# Mutating a nanobody against a haloacid dehalogenase

The site on this Paenibacillaceae haloacid dehalogenase poses a problem of mixed chemistry. Its helices and strands place hydrocarbon side chains beside charges, hydroxyls and backbone polar groups. A binder must cover the greasy parts while replacing the hydrogen bonds that the polar parts would otherwise make with water.

Target sequence: MFKKTQLVLDLAGVLVSNLSPLFWRQIAELAGNISCEQLKERFKAELREDFWSGRMAEEEFWVWLVRICPNLDMEAARKLLNNNLIALPAIEHLAKWSKYANIHLLSNHRVEWLRPLLSSIKPHIQSCTISSEVGFCKPDIRIYEIVSSHINSRNPILFVDDQAKNFPPATKLGWSTLQADSLGNWIEEVNKIINGINNN

Starting nanobody: EVQLVESGGGLVQTGGSLRLSCTASGSISNFYFMGWYRQVPGTQYELVAGIFGDDYIYYEDSVKGRFTISRDNAKNTLYLQMNSLKPEDTGMYYCAGDYKGRLFKSWGQGTQVTVSS

Modelled complex:
Amino acid sequence: MFKKTQLVLDLAGVLVSNLSPLFWRQIAELAGNISCEQLKERFKAELREDFWSGRMAEEEFWVWLVRICPNLDMEAARKLLNNNLIALPAIEHLAKWSKYANIHLLSNHRVEWLRPLLSSIKPHIQSCTISSEVGFCKPDIRIYEIVSSHINSRNPILFVDDQAKNFPPATKLGWSTLQADSLGNWIEEVNKIINGINNN
Amino acid sequence: EVQLVESGGGLVQTGGSLRLSCTASGSISNFYFMGWYRQVPGTQYELVAGIFGDDYIYYEDSVKGRFTISRDNAKNTLYLQMNSLKPEDTGMYYCAGDYKGRLFKSWGQGTQVTVSS
Repeated sequence: MFKKTQLVLDLAGVLVSNLSPLFWRQIAELAGNISCEQLKERFKAELREDFWSGRMAEEEFWVWLVRICPNLDMEAARKLLNNNLIALPAIEHLAKWSKYANIHLLSNHRVEWLRPLLSSIKPHIQSCTISSEVGFCKPDIRIYEIVSSHINSRNPILFVDDQAKNFPPATKLGWSTLQADSLGNWIEEVNKIINGINNN
Repeated sequence: EVQLVESGGGLVQTGGSLRLSCTASGSISNFYFMGWYRQVPGTQYELVAGIFGDDYIYYEDSVKGRFTISRDNAKNTLYLQMNSLKPEDTGMYYCAGDYKGRLFKSWGQGTQVTVSS
């Protein structure tokens, strides 16, 4: 059986910038009627699980946002969303990594918001598991099991995520884990791990 | 390879305590994850407790409040303090971790814990 490293990558905080807190701060400033903290707390209480899992349609988020922020310029709000989904430096490493590893995406996100990025990196990606498409979010073990279904059980798995709360289910499944730091030191660690496999 | 060696297992009565130790041959600060697994023979390994990165600690629900994981970087040692032990805690306990620069998880040889009624 061919042994090849399986690299499972988060999107937000790893390949694309996180929306929180800057997106919420910018919305609150544009709206003028609600603080960033209040807006984030309402999203958490009222939508967050249903939204990221895909049980809620994207347009229901915008309807909700208009109700909370009735004077908000919705065209500007949609532009703020797009401006906050910025490719991170690791994107430039995917081509090299894909020569030595199978790359899988695992993200709590909206597929509609990620589509341009996903299209651009598709040649390097073996599988893509997005919570809004499959109905489960990290750290629910079921979304990790979906990723595992794309991987031969004998192949070693390295999971990279910027949030440590997402590691226990991966570790229960036998995946190795690496936290993505904001300074990008994790990129060199992935390079080192991939080089070690090549030299062995 | 980094070696992990467990100690501190043994036979103890229900309600008793044990402290497991896991000493690493390399610097313990180079583990992105260190934790304790247990196995009753013929079953899958169960993650009992783990430390991810510097300070994120995980406990399995069945041991919360009774077990405490900790580490001492100066001694290159991971600990599991097990209090209020129950017969269900009986099994082989393994130290494991994700070491810097390595893909495969490092495992110790195991130490037996037996809780008598």

Nothing here was made or tested in a laboratory; all structures and binding effects are predictions. Residues are numbered sequentially along each chain, without an antibody numbering scheme. Each round made one nanobody mutation in the parent sequence, the best design up to then, and only improvements were carried forward.

## 1. Lysine 100 to arginine

Mutating lysine 100 to arginine, in CDR3, decreased predicted affinity. Lys100 had only grazed the target's Glu189 and Lys192, whereas Arg100 lay against Glu189 and formed a salt bridge with it. That apparent gain does not explain the result, although exposed ion pairs often barely repay the cost of shedding water.

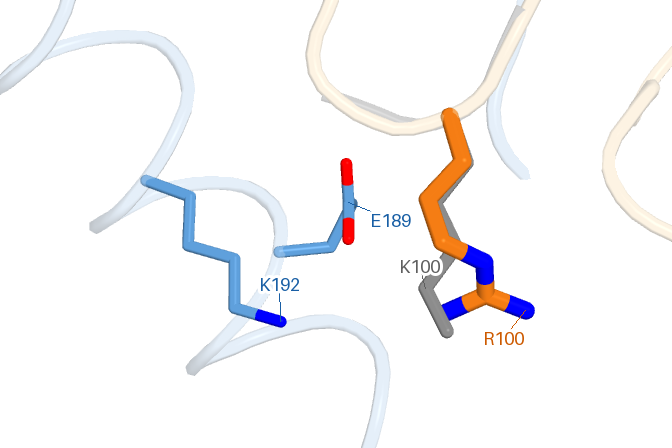
Lysine 100 (gray) to arginine (orange), with the target's Glu189 and Lys192 (blue). Dashes in these pictures mark polar contacts in a single prediction; the text counts only contacts that most of the models share.

## 2. Phenylalanine 52 to leucine

Changing phenylalanine 52 to leucine gave a far poorer predicted binder. The CDR2 ring had rested on the target's Phe167, Pro168 and Thr171; with leucine, the complex could not be modelled reliably. This helical patch probably needs a broad aromatic face, which a branched side chain cannot supply.

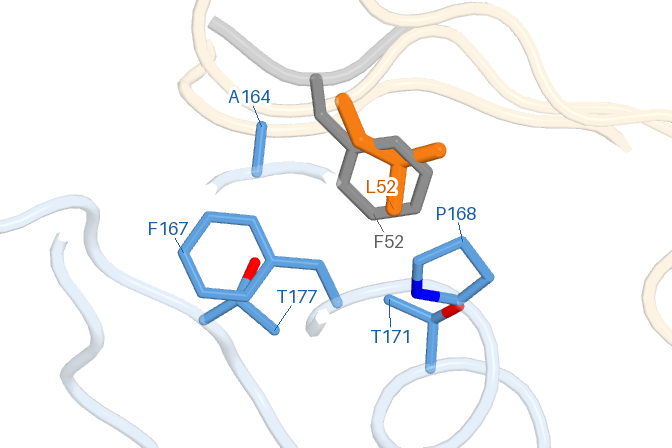
Phenylalanine 52 to leucine, with the target's Phe167, Pro168 and Thr171.

## 3. Aspartate 98 to proline

With aspartate 98 changed to proline, the design ranked far worse. In CDR3, Asp98 had hydrogen-bonded to the target's Ser176 and Thr177, including the latter's backbone. The variant had no dependable binding geometry. Proline lacks a carboxylate and restricts the backbone, and either could have mattered.

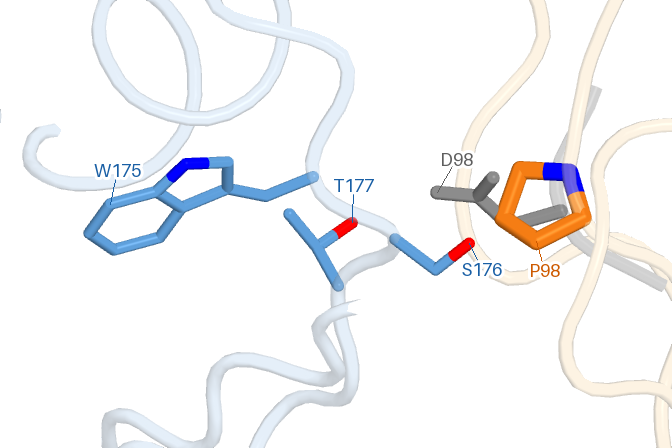
Aspartate 98 to proline, overlaid on the parent's pose, with the target's Trp175, Ser176 and Thr177.

## 4. Tyrosine 58 to aspartate

The tyrosine 58 to aspartate variant was expected to be a weaker binder. CDR2's Tyr58 had lain against the target's Pro168 and Lys172 and hydrogen-bonded to the lysine. Asp58 kept only the Pro168 contact. Its charge suited lysine, but it was apparently too short to reach.

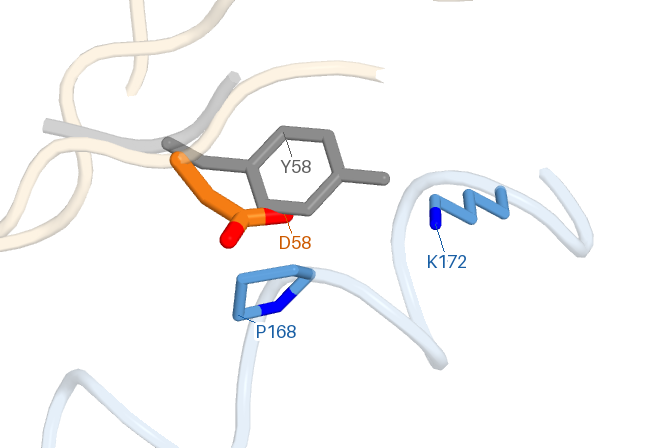
Tyrosine 58 to aspartate, with the target's Pro168 and Lys172.

## 5. Phenylalanine 104 to threonine

Mutating phenylalanine 104 to threonine left predicted affinity about unchanged, so phenylalanine stayed. This CDR3 ring had touched the target's Pro156, while Thr104 made no lasting contact. The interaction therefore seemed to contribute little.

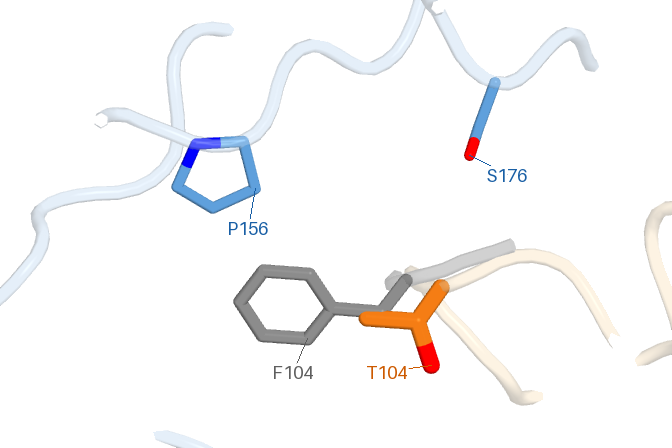
Phenylalanine 104 to threonine, with the target's Pro156 and Ser176.

## 6. Leucine 103 to tyrosine

Changing leucine 103 to tyrosine made the design rank worse. CDR3's Leu103 had nestled among the target's Thr5, Pro156, Leu158, Ile193 and Ile197, its backbone hydrogen-bonded to Ser176. Tyr103 kept all of this except the Leu158 contact. Nearby, the nanobody's Phe104 left Pro156, and its Lys105 met the target's Gly174. The larger ring may have fitted this mostly hydrophobic patch poorly and shifted the loop.

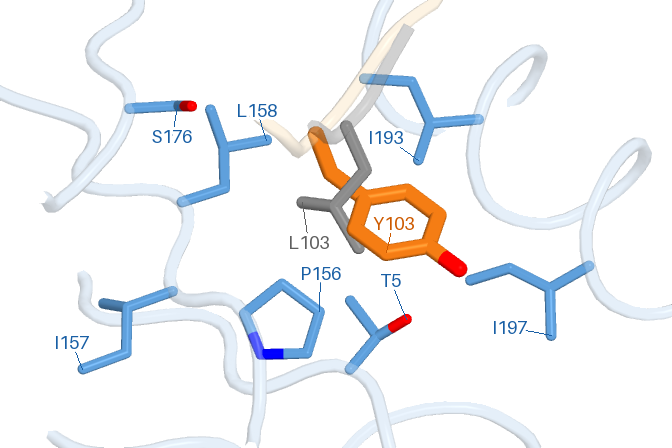
Leucine 103 to tyrosine, with the target's Thr5, Pro156, Leu158, Ser176, Ile193 and Ile197.

## 7. Phenylalanine 33 to tyrosine

On mutating phenylalanine 33 to tyrosine, predicted affinity decreased. Both rings at this CDR1 position rested on the target's Thr171, but the nanobody's framework Leu47 lost its own contact with that threonine. The added hydroxyl found no hydrogen-bond partner on the target and may have disturbed the local packing.

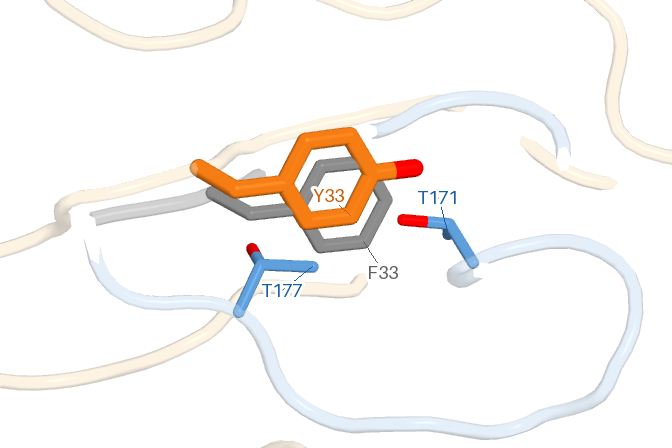
Phenylalanine 33 to tyrosine, with the target's Thr171 and Thr177.

## 8. Tyrosine 58 to serine

Replacing tyrosine 58 with serine produced a poorer predicted binder. Like aspartate, serine still touched the target's Pro168 but lost both the packing and the hydrogen bond with Lys172. A hydroxyl was evidently insufficient without the ring that carried it toward the lysine.

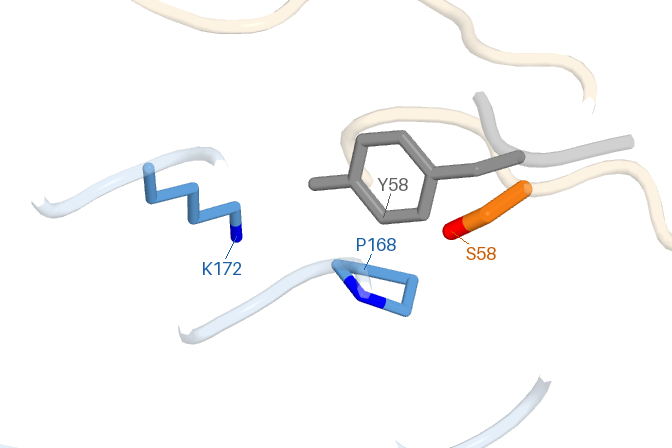
Tyrosine 58 to serine, with the target's Pro168 and Lys172.

## 9. Tyrosine 32 to asparagine

Changing tyrosine 32 to asparagine increased predicted affinity, and this variant became the parent sequence. CDR1's Tyr32 had contacted the target's Leu178 and Glu189, hydrogen-bonding to the glutamate. Asn32 touched only Leu178. The contacts leave the gain unexplained, a reminder that a hydrogen bond need not be a net benefit.

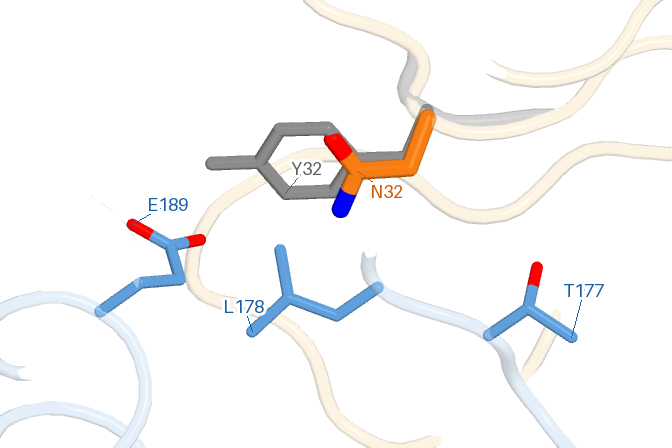
Tyrosine 32 to asparagine, with the target's Thr177, Leu178 and Glu189.

## 10. Arginine 102 to glycine

The arginine 102 to glycine variant ranked about the same as the parent and was not kept. Either residue at this CDR3 position merely brushed the target's Ile193, suggesting that arginine's length and charge did little for the interface.

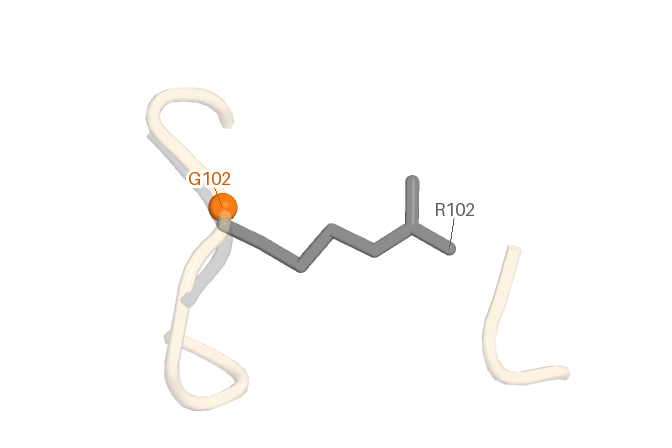
Arginine 102 to glycine, with no target residue near enough to be shown.

## 11. Aspartate 98 to tyrosine

Mutating aspartate 98 to tyrosine sharply decreased predicted affinity. Asp98 had been lying against the target's Ser176 and hydrogen-bonding to Thr177's side chain and backbone. With tyrosine, no trustworthy arrangement of the complex emerged. A bulky phenol presumably could not reproduce the compact carboxylate's bonding geometry.

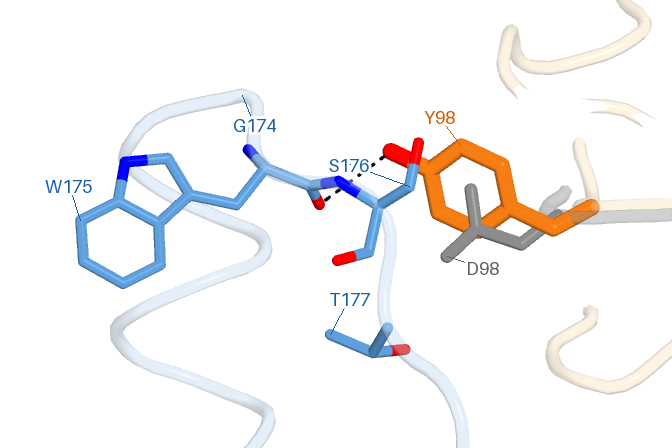
Aspartate 98 to tyrosine, with the target's Gly174, Trp175, Ser176 and Thr177.

## 12. Asparagine 32 to threonine

With asparagine 32 changed to threonine, the nanobody was expected to be a weaker binder. It exchanged contact with the target's Leu178 for a hydrogen bond to the backbone of Thr177. Tyrosine had touched Leu178 and also trailed asparagine, so that contact alone cannot account for the preference.

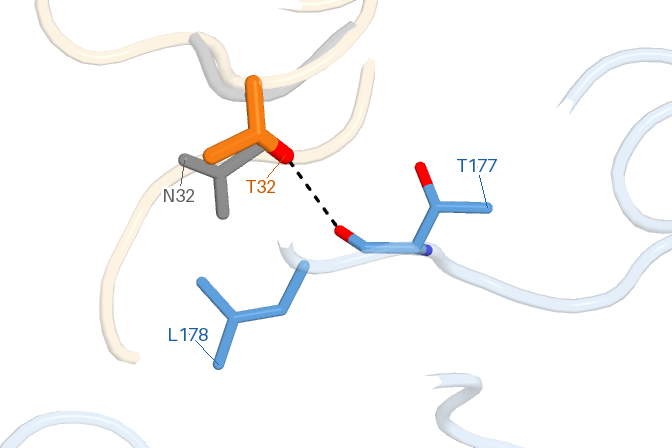
Asparagine 32 to threonine, with the target's Thr177 and Leu178.

## 13. Aspartate 98 to tryptophan

Substituting aspartate 98 with tryptophan yielded a much poorer predicted binder. The indole lay against the target's Thr171, Trp175 and Ser176 and hydrogen-bonded to the serine, but the bonds to Thr177 vanished. The nanobody's Leu47 and Leu103 also parted from the target's Lys172 and Thr5, respectively, and its Lys105 lost a hydrogen bond to Trp175's backbone. The new packing apparently could not offset these losses.

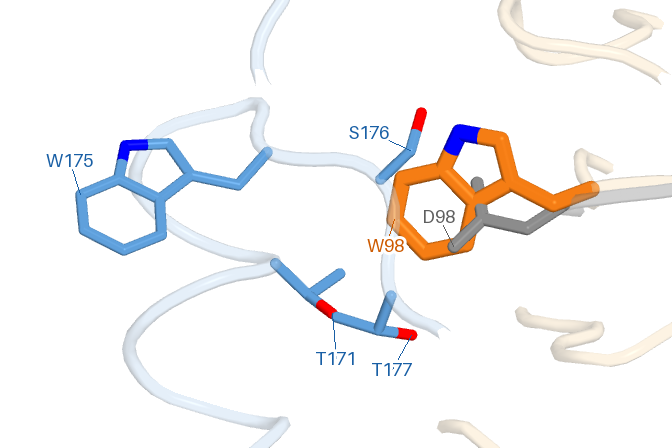
Aspartate 98 to tryptophan, with the target's Thr171, Trp175, Ser176 and Thr177.

## 14. Aspartate 98 to serine

Changing aspartate 98 to serine made the design rank far worse. Ser98 held no persistent contact in place of aspartate's hydrogen bonds to the target's Thr177, and the nanobody's Leu47 again left the target's Lys172. Since a small polar residue also fell short, the position seemed to need the carboxylate's particular reach and hydrogen bonding.

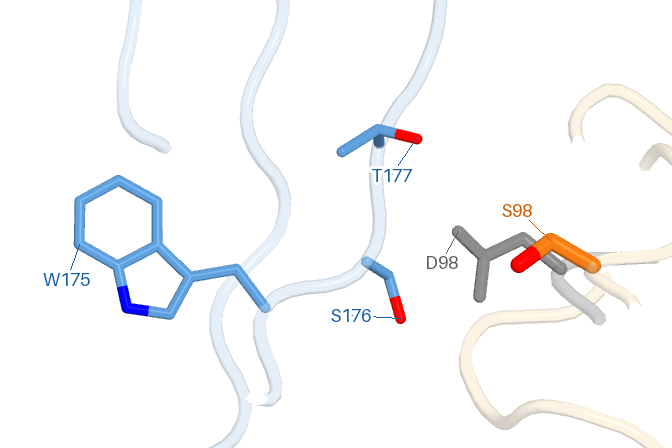
Aspartate 98 to serine, with the target's Trp175, Ser176 and Thr177.

## 15. Phenylalanine 52 to tyrosine

Mutating phenylalanine 52 to tyrosine gave a better predicted binder, which became the parent sequence. Tyr52 preserved the ring's contacts with the target's Phe167, Pro168 and Thr171 and added a hydrogen bond to Thr171. Unlike at position 33, the hydroxyl found a partner on the target, which plausibly explains the gain.

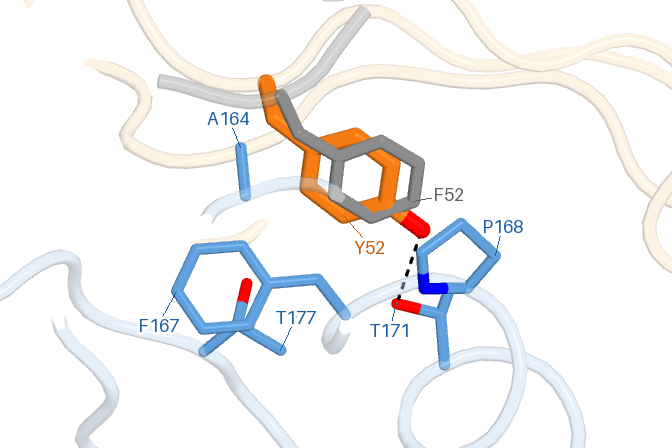
Phenylalanine 52 to tyrosine, with the target's Phe167, Pro168 and Thr171.

## What this target wants from a binder

The best design combined tyrosine 32 to asparagine with phenylalanine 52 to tyrosine. It ranked far better than the starting nanobody, and its interface was modelled with confidence.

Final nanobody: EVQLVESGGGLVQTGGSLRLSCTASGSISNFNFMGWYRQVPGTQYELVAGIYGDDYIYYEDSVKGRFTISRDNAKNTLYLQMNSLKPEDTGMYYCAGDYKGRLFKSWGQGTQVTVSS

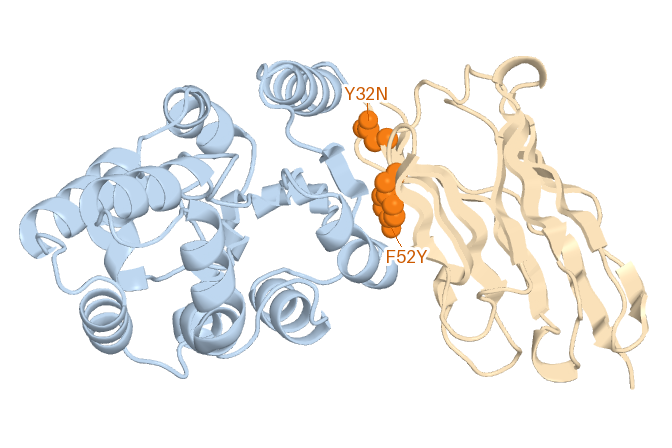
The final complex, with the target pale blue, the nanobody pale orange and the mutated side chains as orange spheres.

The predictions favor aromatic side chains along the target's helix from Ala164 to Lys172: the nanobody's Tyr52 over Phe167, Pro168 and Thr171, Tyr58 reaching Lys172, and Phe33 against Thr171. The nanobody's Tyr37, Leu47, Tyr56 and Glu60 also engaged this helix but were never varied.

In CDR3, the predictions favor Asp98, hydrogen-bonded to the target's Ser176 and Thr177, and the compact, hydrophobic Leu103 beside the target's Pro156 and Ile193. Nanobody positions 102 and 104 tolerated the smaller residues tried. Asparagine was preferred at 32, although it made no steady target contact in the final model.

The predictions argue most strongly against replacing the nanobody's Asp98 or removing its ring at 52. They also disfavor short side chains at 58, tyrosine at 33 or 103, and arginine at 100.